Side chains at a nanobody interface with the bleomycin resistance protein

A tyrosine in a loop of the bacterial bleomycin resistance protein is the landmark of this site, touched by all three binding loops (CDRs) of the starting nanobody. Every structure and outcome here is a computed prediction, untested by experiment.

Target sequence: MKFNKTIPELPVFNLEQSKQFYLDVLKFKVEYERLEEHFVFLSKDGNQVMLEEIHDSGWNTAELTYPLGRGINLSFEISAIDSFYQEIVSKEVPLFREITISRYEGADGLIVQKEFLIQDPNGYLLRFTD

Starting nanobody: QVQLQESGGGLVQAGGSLRLSCTTSGFNIKNSPMSWFRQAPGEEREFVGAINMFGSGTDYADSVKGRFTISRDNAKNTFYLQMNSLKTEDTAVYYCARILGDPRDPSNAVWGQGTQVTVSS

Numbering is sequential along each chain and follows no antibody scheme. The tyrosine is target Y66, met by binder P33, N52, T58 and P103. The binder's CDR2 also reaches target Q17 and F21 on a helix and P121 in a loop, while CDR1 and CDR3 lie against the target stretch from K91 to P94. Each candidate makes one substitution in the best design so far, called the reference, and is compared with it.

What does S56Y do in CDR2? It is predicted to be very harmful. The serine hydrogen-bonds to target Q17, whereas the tyrosine candidate cannot be placed on the target with confidence. The position probably needs a small polar group to reach that glutamine.

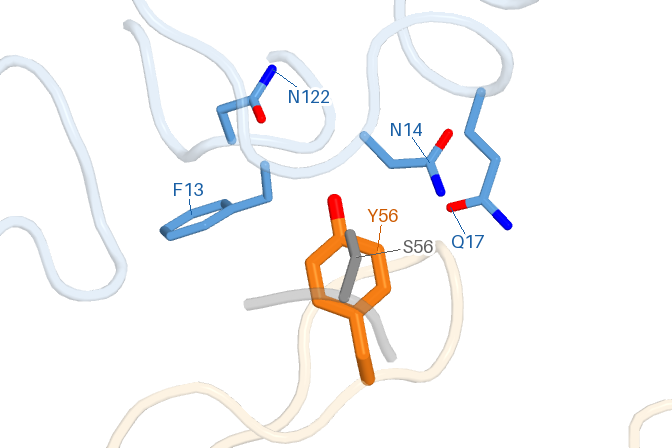
S56Y is shown with the old side chain in gray, the new one in orange, and target F13, N14, Q17 and N122 in blue. Dashes in these pictures mark polar contacts in a single prediction; the description keeps to bonds found in a majority of the models.

How does G101F fare in CDR3? Computed binding goes up, and this candidate becomes the reference. Glycine offers only a backbone hydrogen bond to target Q119. Phenylalanine keeps that bond and lays its ring against target P94, L95, F96 and Q119, while binder A50 gains contact with target Y66. Covering the largely nonpolar patch around the ring likely explains the gain.

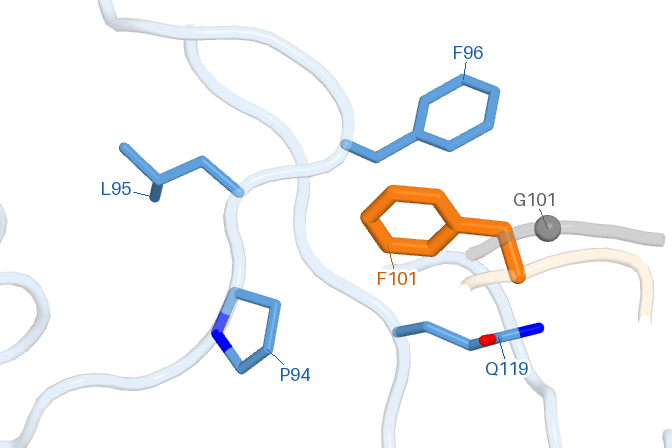
G101F is shown with target P94, L95, F96 and Q119.

What follows from G57V in CDR2? The candidate scores far below the reference. Glycine only grazes target F13 and Y66, and with valine no reliable binding arrangement emerges. The loop may depend on a backbone shape that glycine adopts more easily than other residues.

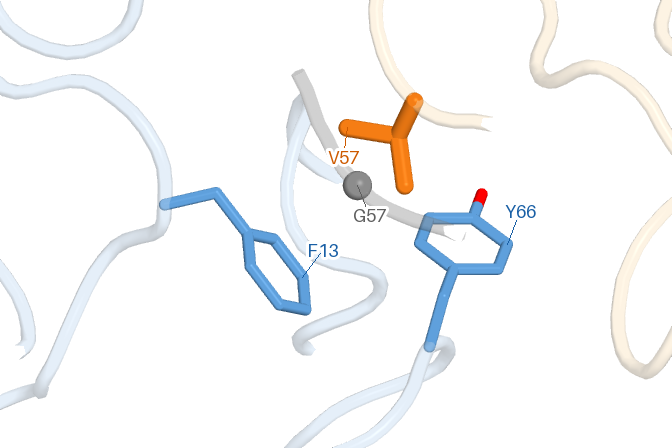
G57V appears beside target F13 and Y66.

How does S56L compare with the reference? Computed binding goes down sharply. Leucine's side chain cannot make serine's hydrogen bond to target Q17, and the nanobody's placement becomes uncertain. As with tyrosine, both added bulk and the loss of a well-placed hydroxyl may contribute.

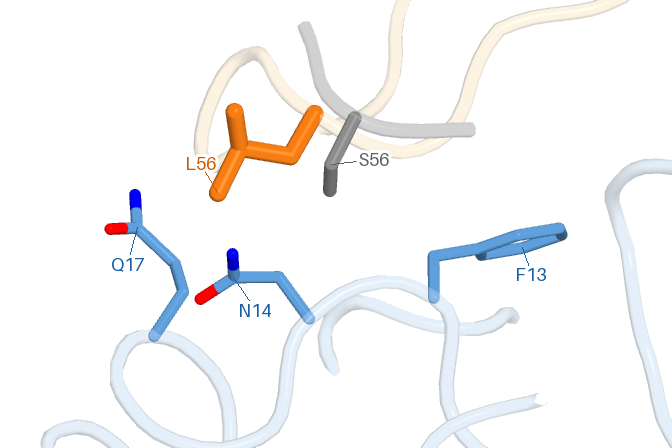
S56L is drawn with target F13, N14 and Q17.

What happens with F54G in CDR2? It is predicted to be harmless, scoring about level with the reference, which stays in place. The phenylalanine rests against target Q17 and P121, whereas glycine hardly reaches Q17. The ring seems to add little in this design, or extra backbone freedom offsets its loss.

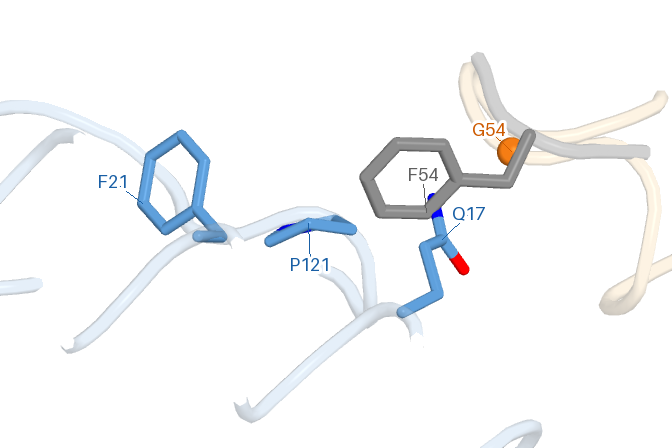
F54G is shown with target Q17, F21 and P121.

Where does G57T rank? It is computed to be strongly unfavorable. Glycine's faint contact with target F13 and Y66 gives way to a complex with no dependable geometry. Threonine is shaped like valine but carries a hydroxyl, so added polarity does not appear to make up for losing glycine.

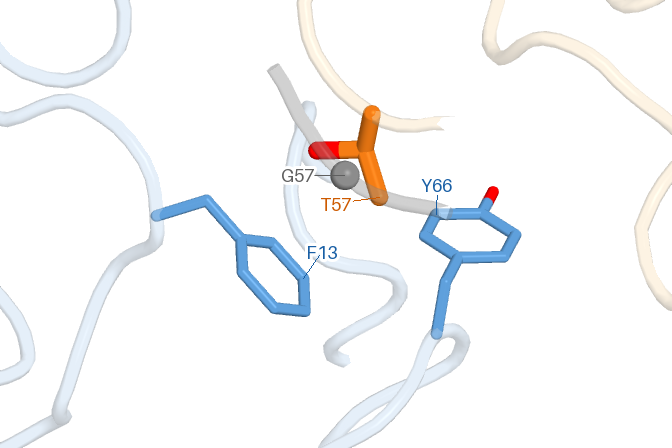
G57T is drawn next to target F13 and Y66.

And what of G57L? This candidate also scores far below the reference. Glycine sits at the edge of target F13 and Y66, but the leucine version finds no convincing fit. Leucine branches farther from the backbone than valine or threonine, which suggests that their particular shape is not the whole problem.

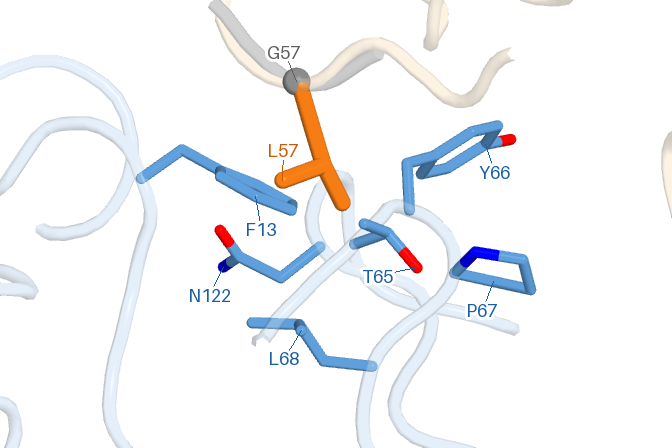
G57L is laid onto the earlier design's pose, with target F13, T65, Y66, P67, L68 and N122.

What is the effect of P106K in CDR3? It is predicted to be helpful and joins G101F in the reference. Neither proline nor lysine makes lasting contact with the target, so the contacts do not explain the gain. Replacing a rigid proline might let the loop settle differently.

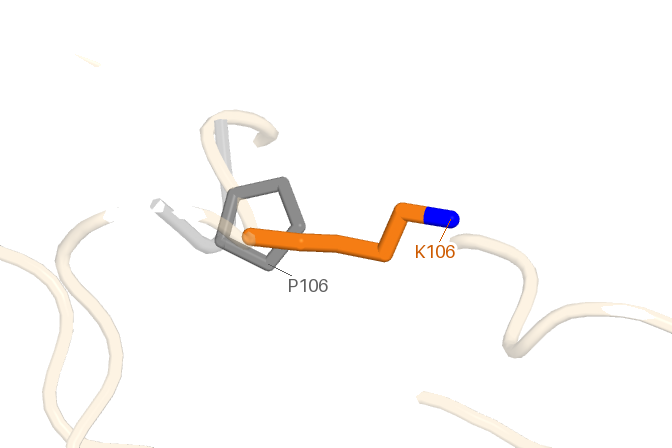
P106K is shown with no target residue near enough to draw.

How does N31F fare in CDR1? It scores above the reference and is carried forward. Asparagine hydrogen-bonds to the backbone of target K91 and E92, whereas phenylalanine nestles against target F21, V25 and V93. Burying a ring on this hydrophobic patch plausibly outweighs the lost polar bonds. Relative to the previous reference, binder N28 also gains contact with target E92, binder M53 meets target F21, and the backbone of binder F54 bonds to target Q17.

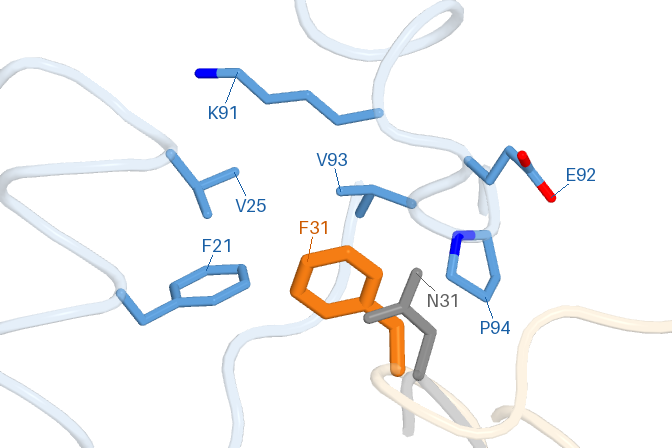
N31F appears with target F21, V25, K91, E92, V93 and P94.

What does L100I do in CDR3? Computed binding goes down. Both isomers lie against target P94, so the contacts offer no clear cause. Isoleucine's branch next to the backbone may suit the loop less well.

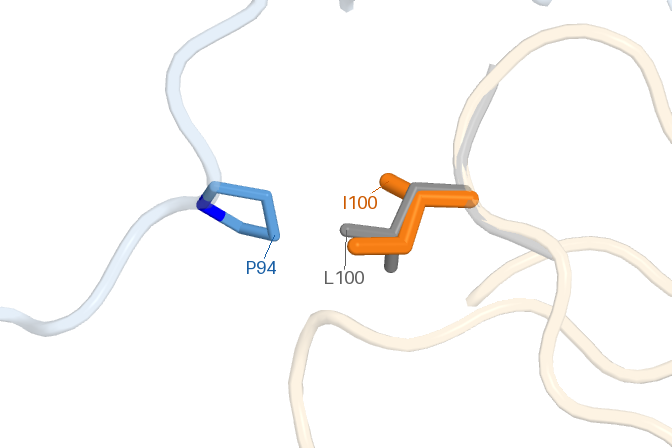
L100I is drawn beside target P94.

What comes of G57W? It is predicted to be harmful. Tryptophan presses against target F13 and Y66, which glycine only brushes, and binder N28 gains a hydrogen bond to the backbone of target K91. However, binder T58 loses its backbone hydrogen bond with target Y66, and binder A50 and D59 lose contact with target Y66 and T65, respectively. The ring's new contacts may partly repay the cost of replacing glycine, which would explain a smaller drop than with valine, threonine or leucine.

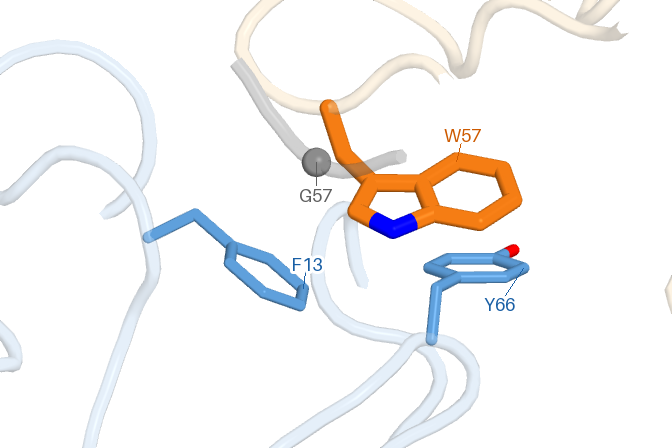
G57W is shown with target F13 and Y66.

Where does N52F in CDR2 rank? It scores below the reference. Asparagine touches target Y66 and hydrogen-bonds to the backbone of target P121, while phenylalanine touches target F13 and Y66 but cannot make that bond. Binder N28, M53 and F54 pick up other contacts, yet binder A50 leaves target Y66, binder S56 leaves target F13, and binder F54 loses its bond to target Q17. The asparagine probably helps hold CDR2 in register.

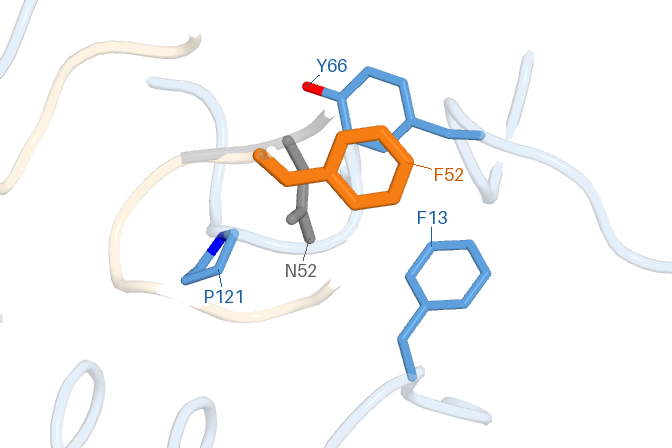
N52F appears with target F13, Y66 and P121.

What happens with R98I in CDR3? It is computed to be unfavorable. Arginine only skims target P94, isoleucine has no persistent target contact, and binder N28 loses touch with target E92. With so little direct contact at stake, the arginine may matter through its support of the binder's own loops.

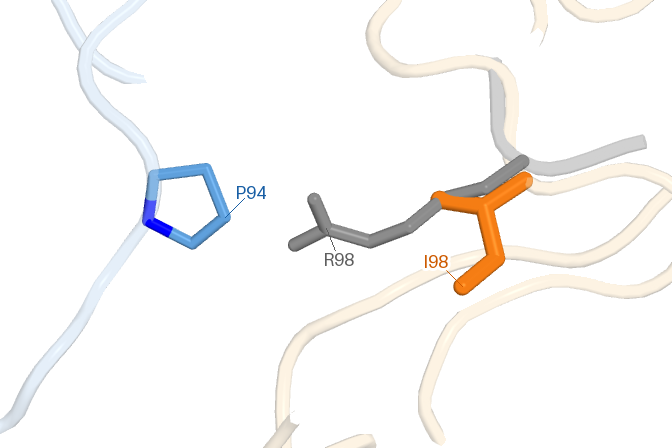
R98I is drawn with target P94.

How does F54L compare? Computed binding goes down. Leucine keeps the backbone bond to target Q17 and the contacts with target Q17 and P121, but misses target F21, which the phenylalanine now reaches. The neutral F54G result comes from an earlier reference without that F21 contact, so the ring's value may depend on its surroundings.

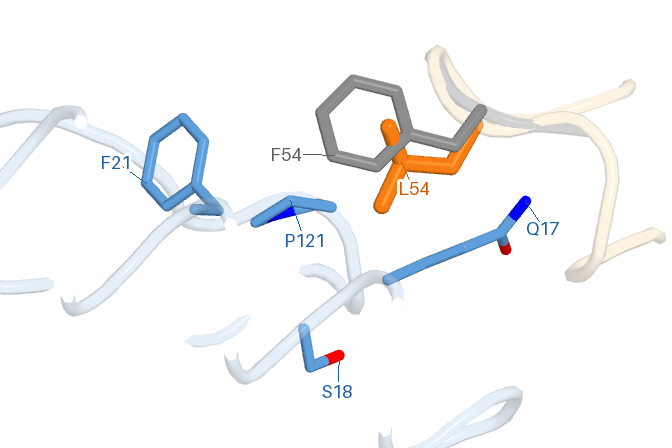
F54L is shown with target Q17, S18, F21 and P121.

What is the effect of N28Y in CDR1? It is predicted to be very harmful. Both side chains lie against target E92, but binder F54 loses its backbone hydrogen bond to target Q17. The larger residue may shift how the nanobody sits, although the contacts hardly account for so large a drop.

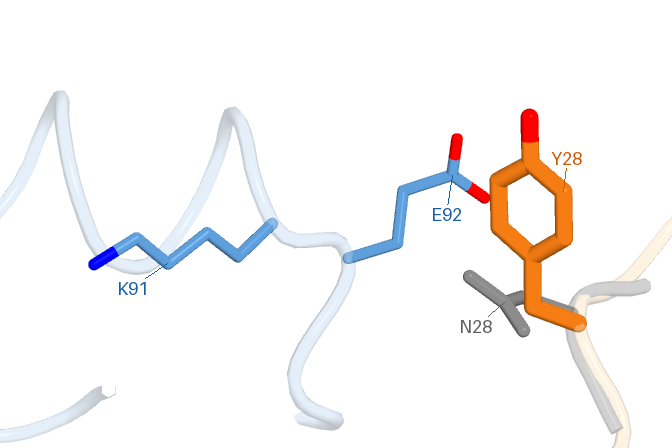
N28Y appears beside target K91 and E92.

What does N52I do? It scores far below the reference. Isoleucine contacts target F13 and Y66 but, like phenylalanine, gives up the hydrogen bond to target P121. Binder A50 and S56 lose contact with target Y66 and F13, respectively, and the backbone bond between binder T58 and target Y66 disappears. That last loss may be why isoleucine costs more than phenylalanine.

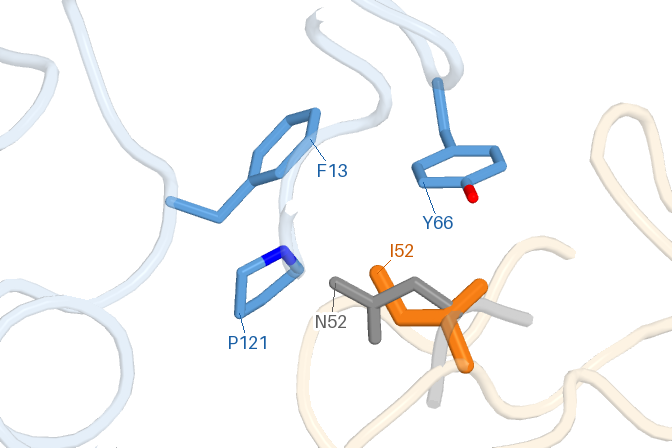
N52I is drawn with target F13, Y66 and P121.

The best design overall is G101F+P106K+N31F, which scores far above the start and has a confidently predicted interface.

Final nanobody: QVQLQESGGGLVQAGGSLRLSCTTSGFNIKFSPMSWFRQAPGEEREFVGAINMFGSGTDYADSVKGRFTISRDNAKNTFYLQMNSLKTEDTAVYYCARILFDPRDKSNAVWGQGTQVTVSS

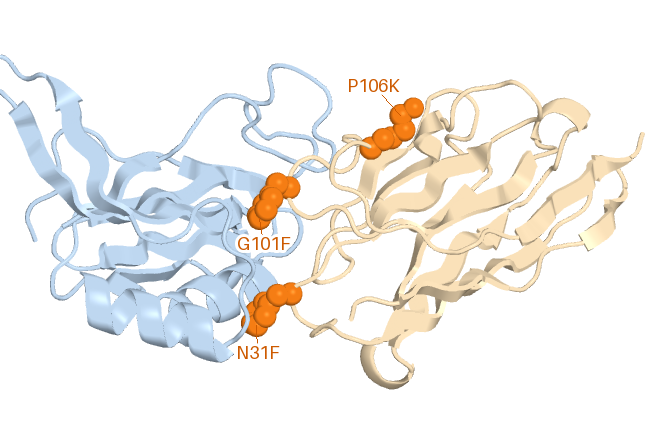
The whole final complex is shown with the target in pale blue, the binder in pale orange, and the side chains that differ from the start as orange spheres.

The predictions favor a binder that covers two nonpolar patches with aromatic rings: binder F31 on target F21, V25 and V93, and binder F101 on target P94, L95 and F96. Binder M53 and F54 add cover over target F21 and P121, with phenylalanine preferred to leucine at 54 in the final setting. In the binder's CDR3, leucine is favored over isoleucine at 100, and arginine at 98 and lysine at 106 are favored despite little or no target contact.

Around target Y66 and Q17, the predictions favor small residues and specific hydrogen bonds: binder N52 to the backbone of target P121, binder S56 to target Q17, and the backbone of binder T58 to that of target Y66, with glycine at binder position 57. They argue against replacing that glycine, placing bulky or hydrophobic groups at binder 52 or 56, and putting tyrosine at binder 28. On this target, added hydrophobic bulk is expected to help where it meets a nonpolar patch and leaves the hydrogen bonds of CDR2 intact.